Student: The target is an ASCH domain-containing protein from Lactobacillales. Its sequence is: MNQVEFYIKKFKNEHPEYTNKDIQAFAFGGGEAMASELARLVVMGEKCGTTSLYQLYKLENVEIPEVDDMSVVLDGRGNPTSIIKNTVVEVLKFKDITEHHARTEGEGDKTLDYWRNAHITFFTEAYKGRQDIKFDWESLVVFETFKVIYE

The starting design is a 75-residue minibinder: MEDYEYEEMRKALKKVEKYVEENPNDPEALKKAIKELKKMIKLYYKGGQNGARLFEEIIELLRKALKLLKELEEQ

Folding the sequences together gives this model.
């Protein structure tokens, strides 16, 4: 049993109401330093949200993230740091993301300008080879708001 | 230069890949694998660049599993 599996088992033993909950692990960002920093922000309660492109879910015929979805957040060393649970899920246009959303996501200086620049850069670079993906200000995004429920 | 967080995410994908390879003619095993892959897609889209690196591998395996299942159901 690896450390992620052990962490999830420990959580479920302490919180048996989640015995049958599907919980998987992931890391925010890219590379060791960013993943560790974003995991730290989550644990500290400063990062409470994340944003993804709506069209990606539609193209692959998968459901968008839902309220009560749970996951393990990994640091840059692959260590489990916390379990988060979605409390709100919103679908809205990229241009309609607000200062409140940017503050909730909690990255950088937490401003809307930072949020916009960071996500324009990421979505453009991550999906530039995908001819079936077009990203612009009218594109729908999925904004997940979450809270830490276990450390 | 190691990408430990990427490799942890990749371990989960490799387990599902092995499961599909070991059960290519079992419709219930394929349905289970498809469900797991779709959950990975939902989760990994928010994982930044390392999530994006896994995206194509997950989709390729999902399409393989869906094709196998469709062929069994058309018999």

What is the site like?

Tutor: It combines hydrophobic target residues, including Phe26, Leu56, Tyr57 and Val62, with acidic ones such as Glu60, Asp69 and Glu144. All structures and binding outcomes here are computed, not measured.

Student: Is the design with binder edits Lys15Leu and Arg63Trp a gain or a loss?

Tutor: A large predicted loss. Binder Lys15 and Arg63 form salt bridges with target Glu5 and Glu60, which neither replacement can make. No reliable pose emerges, so that explanation is an inference. The starting design remains our reference, the best so far.

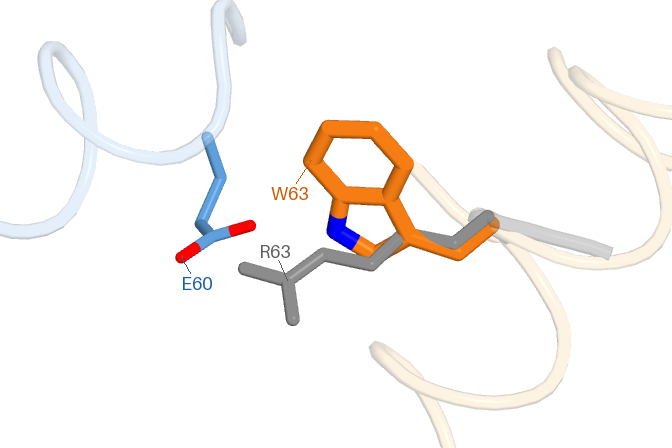
Arg63Trp is laid onto the earlier pose near target Glu60, with the old side chain gray, the new one orange and target residues blue. Here and below, any dashes link polar atoms that lie close in one sampled model; the text counts only contacts that most of the models share.

Student: Summarise the consequence of Tyr6Glu with Tyr45Leu.

Tutor: Greatly enhanced predicted binding, and both edits enter the reference. In binder helix 2, Leu45 keeps tyrosine's packing against target Leu56 and Tyr57 but drops its hydrogen bond to the Leu56 backbone. Binder Asp3 takes over Glu5's hydrogen bond to target Gly31. Position 6 makes no lasting contact either way, so leucine may simply fit better, though the edits are not separated.

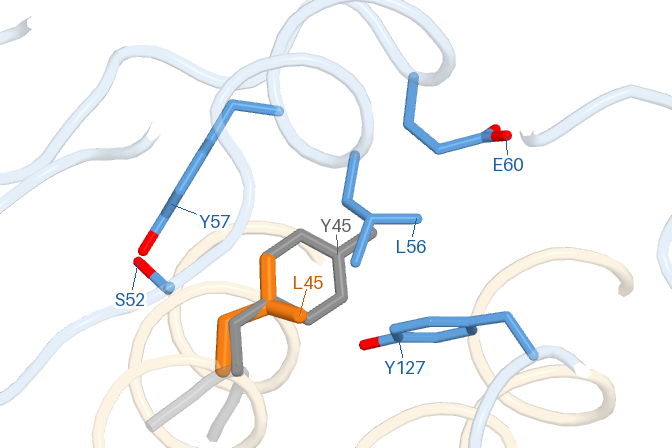
Tyr45Leu is shown with target Leu56 and Tyr57.

Student: Is Lys42Arg with Glu56Arg a downgrade from the reference?

Tutor: Yes, a predicted downgrade. Binder position 42 loses its salt bridge to target Asp69 despite staying positive, while Arg56, in helix 3, brings a like charge near target Arg130. Either could hurt.

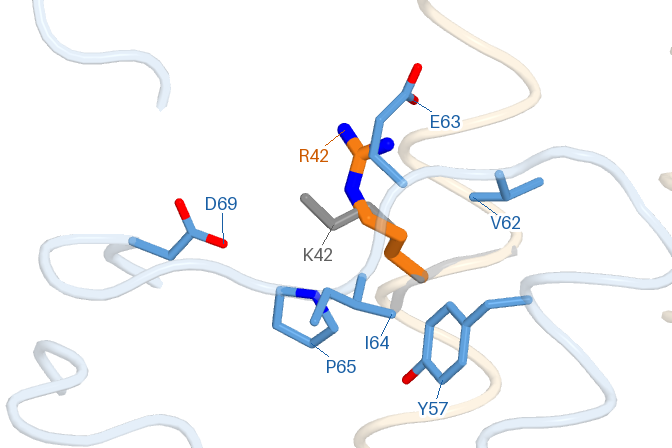
Lys42Arg is shown with target Val62 and Asp69.

Student: Does Lys46Glu gain or lose?

Tutor: It is predicted to lose. Lys46, in binder helix 2, touches target Phe26, hydrogen-bonds to Asn86 and pairs with Glu144. Glutamate gives these up and sits against Glu144, probably turning attraction into repulsion.

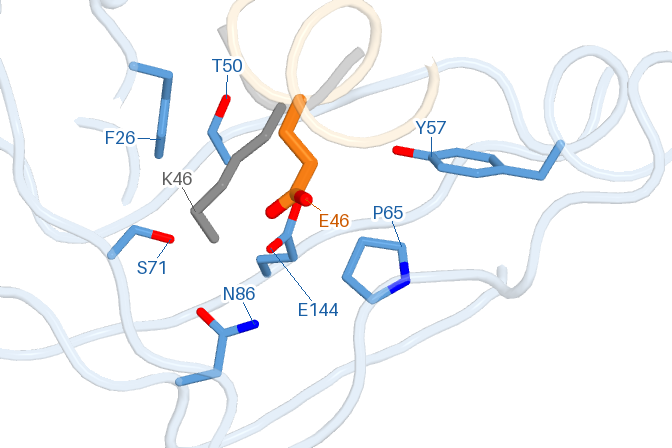
Lys46Glu is shown with target Phe26, Asn86 and Glu144.

Student: What is the consequence of Leu45Pro?

Tutor: Sharply reduced predicted binding, with no dependable pose. Proline lacks the backbone hydrogen a helix needs, so it may distort the segment that holds Leu45 against target Leu56 and Tyr57.

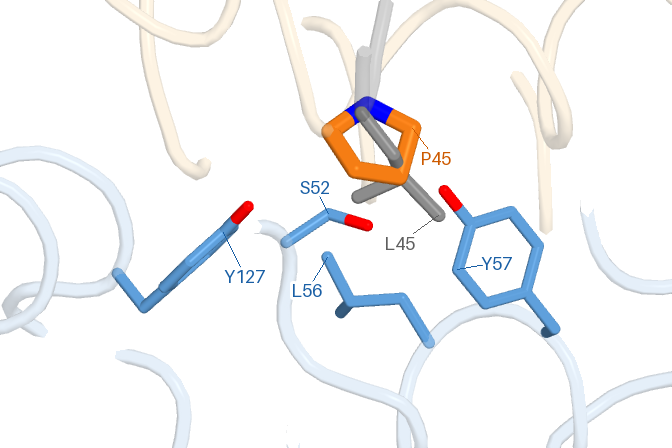
Leu45Pro is shown with target Leu56 and Tyr57.

Student: Should Lys38Arg, Leu43His, Lys46Phe and Leu62Glu together count as a downgrade?

Tutor: Yes, a severe one in the prediction, leaving the placement uncertain. In the reference, binder Lys38 bonds to target Asn61's backbone, Leu43 rests on target Gln24 and Phe26, and Leu62 only grazes target Glu60. Losing Lys46's salt bridge is one plausible cause among several.

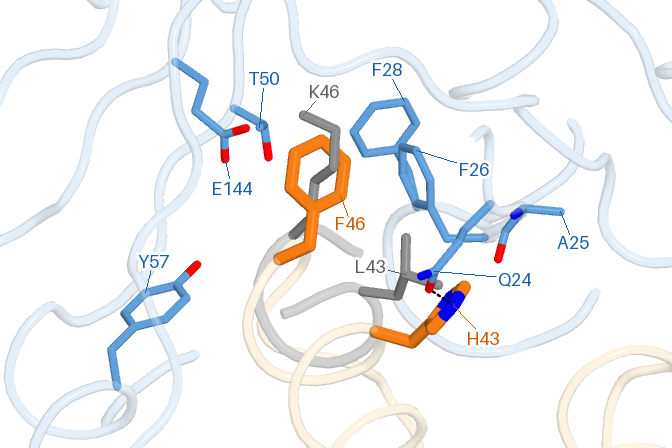
Lys46Phe and Leu43His are shown with target Gln24, Phe26 and Glu144.

Student: Is Ile41Gln a gain or a loss?

Tutor: A large predicted loss. Ile41, in binder helix 2, lies against target Val62. With polar glutamine there is no trustworthy pose, suggesting that this hydrophobic contact matters.

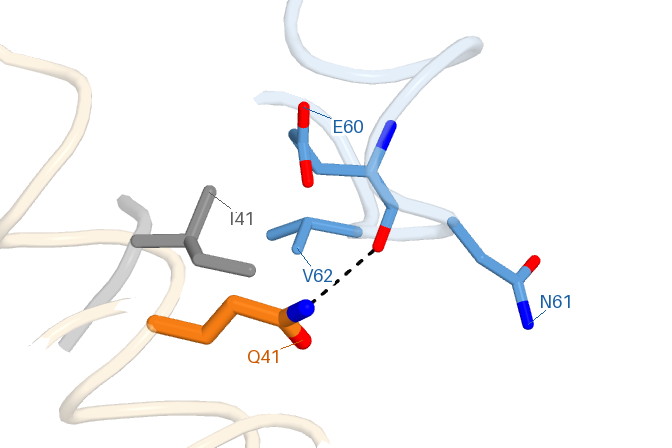
Ile41Gln is shown with target Glu60, Asn61 and Val62.

Student: Summarise the effect of Lys39Leu with Asn50Tyr.

Tutor: Reduced predicted binding. Binder Leu39 still touches target Gln24 but loses lysine's salt bridge to Asp22, which binder Lys35 picks up. In the binder's loop, Asn50 rests on target Phe122, whereas the bulkier tyrosine finds no stable partner. Either edit could be responsible.

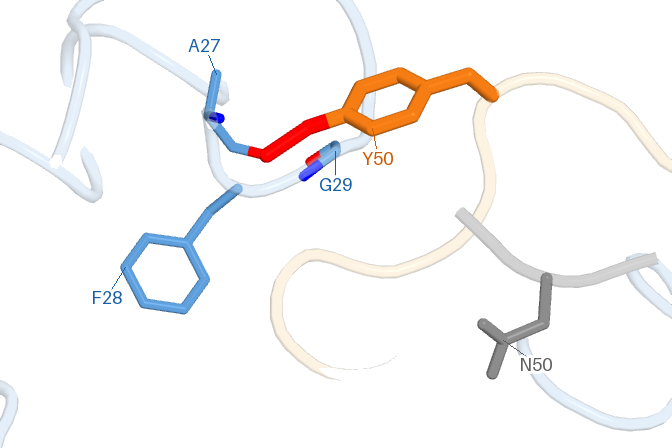
Asn50Tyr is shown near target Ala27, Phe28 and Gly29, with the old binder laid onto the new pose.

Student: Is Asn50Val alone a downgrade?

Tutor: Yes, as modelled. Valine keeps the contact with target Phe122 and adds Tyr127, but binder Asp3 and Gln49 lose hydrogen bonds to the target backbone at Gly31 and Gly29. Asparagine may support a loop shape worth more than the extra packing.

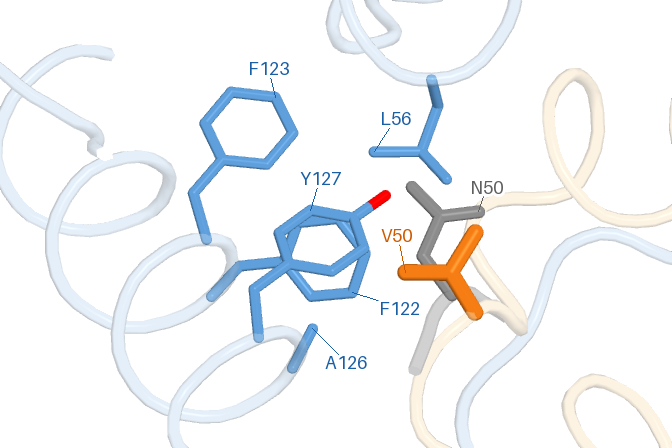
Asn50Val is shown with target Phe122 and Tyr127.

Student: Is Gly48Lys a gain or a loss?

Tutor: A predicted gain, and it joins the reference. The loop glycine hardly reaches target Phe122. Lysine lies along target Phe122 and His119, hydrogen-bonds to Thr50, His119 and the Thr51 backbone, and forms a salt bridge with Glu105. Its long carbon chain and charged tip appear to suit this aromatic and acidic spot.

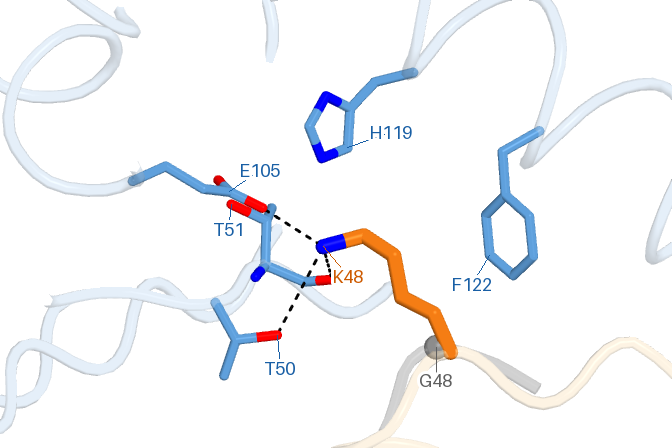
Gly48Lys is shown with target Thr50, Glu105, His119 and Phe122.

Student: What follows from Ile41Leu, Gly47Leu, Lys48Glu and Ile59Thr?

Tutor: Greatly reduced predicted binding, without a settled pose. Binder Glu48 would reverse the charge facing target Glu105, and Leu47 might crowd glycine's backbone hydrogen bond to target Gly29. The isoleucines touching target Val62 and Glu60 change too, so no single edit takes the blame.

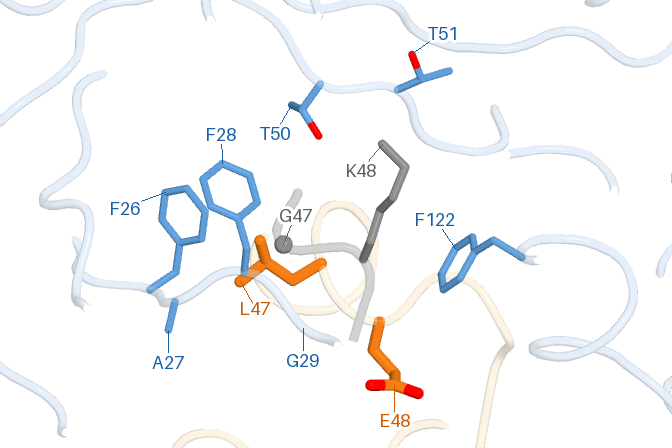
Lys48Glu and Gly47Leu are laid onto the earlier pose near target Gly29, Thr50 and Phe122.

Student: Is the design with Ile41Leu, Leu45Val, Lys48Asn and Arg63Met a downgrade?

Tutor: Yes, a steep predicted downgrade, with no reliable placement. It removes the charges that pair with target Glu105 and Glu60 and reshapes the side chains meeting target Val62, Leu56 and Tyr57. Any of these could contribute.

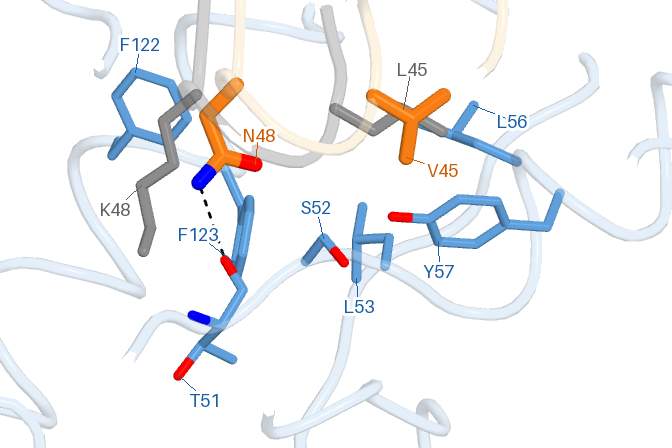
Lys48Asn and Leu45Val are shown with target Leu56, Tyr57 and Phe122.

Student: Do Leu43Ile, Lys46Asn, Lys48Tyr and Gln49Val add up to a gain or a loss?

Tutor: A large predicted loss, and the new contacts cannot be read with confidence. Losing the lysines paired with target Glu144 and Glu105 is a likely cause, though binder Leu43's packing on target Phe26 and Gln49's bond to target Ala27 may also suffer.

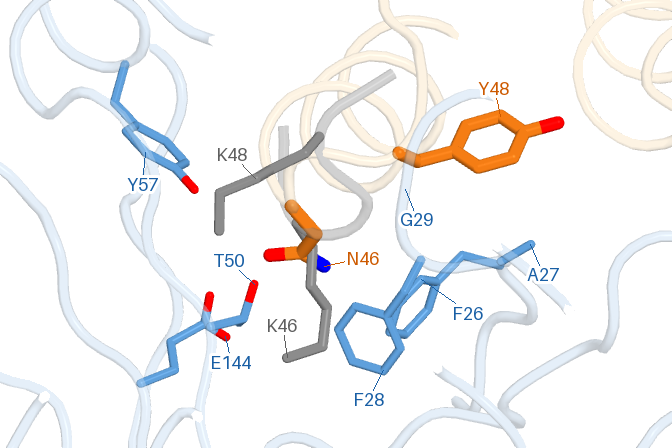
Lys48Tyr and Lys46Asn are shown with target Phe26, Thr50 and Glu144.

Student: Summarise the effect of Tyr4Ala, Glu5Met, Leu43Asp and Glu56Ser.

Tutor: Reduced binding is expected. In binder helix 1, Ala4 loses tyrosine's packing on target Arg77 and Gly78, and Met5 keeps target Ala27 but leaves Phe26. Binder Asp43 hydrogen-bonds to target Gln24 yet puts a charge against Phe26, while Ser56 drops the salt bridge to target Arg130. The losses seem to outweigh the new contacts.

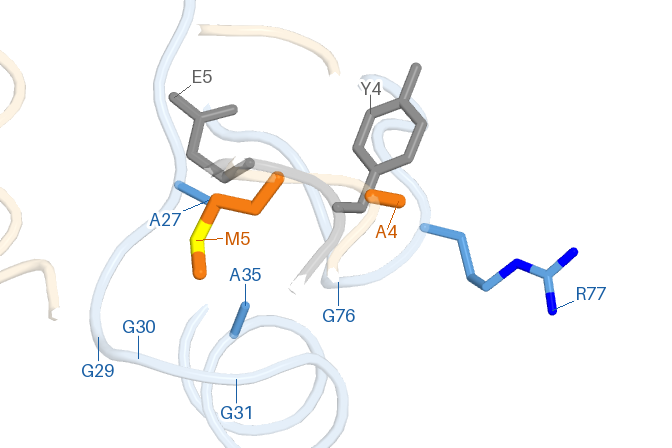
Glu5Met and Tyr4Ala are shown with target Ala27, Gly76 and Arg77.

Student: Are Asp3Ser, Glu5Ile, Lys46Arg and Leu61Ala a downgrade?

Tutor: No, a predicted upgrade, and all four enter the reference. Binder Arg46 keeps the salt bridge to target Glu144, trades a hydrogen bond with Asn86 for one with Ser71, and adds packing on Pro65. Binder Ile5 leaves target Phe26 but reaches Leu74 and Gly76. Ser3 loses a hydrogen bond to target Gly31, and position 61 has no persistent contact. Better packing may explain the gain, but the credit belongs to the set.

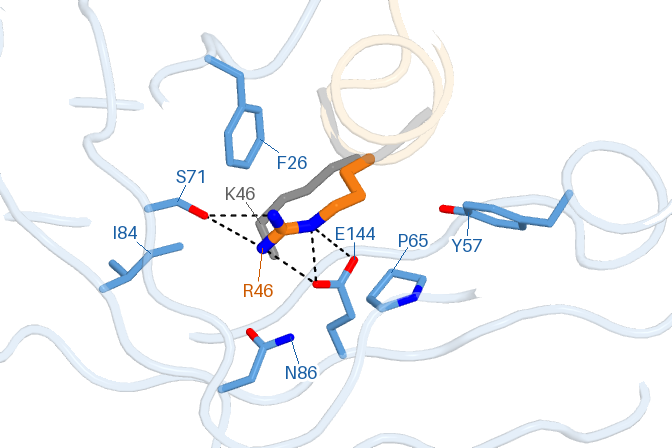
Lys46Arg is shown with target Pro65, Ser71 and Glu144.

Student: Is Leu45Tyr with Gln49His a gain or a loss?

Tutor: A predicted loss. Binder Tyr45 meets target Leu56 and Tyr57 as leucine does, but binder Phe55 loses contact with Leu56, perhaps through crowding. His49 keeps glutamine's hydrogen bond to target Ala27 and loses the one to Gly29. This fits a preference for leucine at 45, although the effects again cannot be separated.

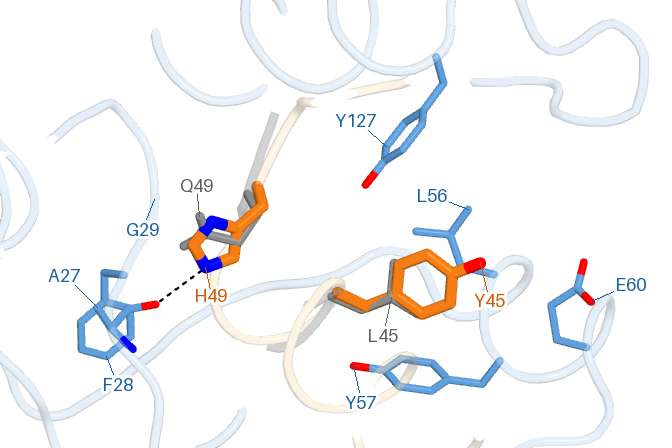
Leu45Tyr and Gln49His are shown with target Ala27, Gly29, Leu56 and Tyr57.

Student: Which design is best overall?

Tutor: The reference carrying Asp3Ser, Glu5Ile, Tyr6Glu, Tyr45Leu, Lys46Arg, Gly48Lys and Leu61Ala. It has a confidently modelled interface and is predicted to bind far better than the start: MESYIEEEMRKALKKVEKYVEENPNDPEALKKAIKELKKMIKLYLRGKQNGARLFEEIIEALRKALKLLKELEEQ

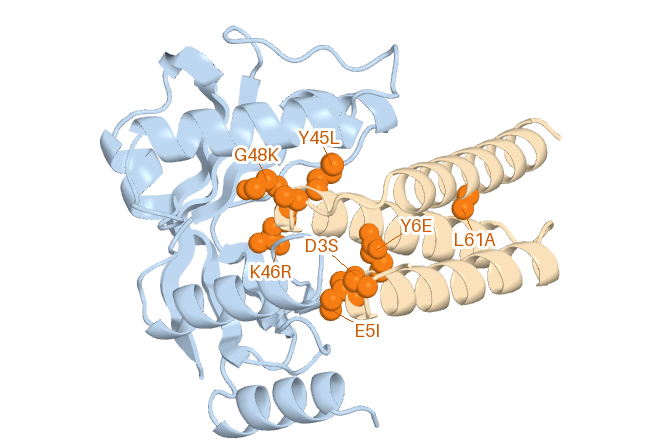
The final complex shows the target in pale blue and the binder in pale orange, with side chains that differ from the start as orange spheres.

Student: What does this target want from a binder?

Tutor: The predictions favor an interface carried by binder helix 2 and the following loop. They favor positive side chains facing the target's acids: Lys48 at Glu105, arginine or lysine at 46 beside Glu144, and probably Lys42 at Asp69. Between these, binder Ile41, Leu43 and Leu45 supply hydrophobic packing against target Val62, Phe26, Leu56 and Tyr57.

In the binder's loop they favor Asn50 and, less certainly, Gly47 and Gln49 for bonds to the target backbone. Combined edits also hint at keeping binder Tyr4 and Ile5 for packing, and Glu56 and Arg63 for salt bridges. The predictions disfavor like charges facing each other, proline at 45, polar glutamine at 41, and extra loop packing that comes at the cost of hydrogen bonds.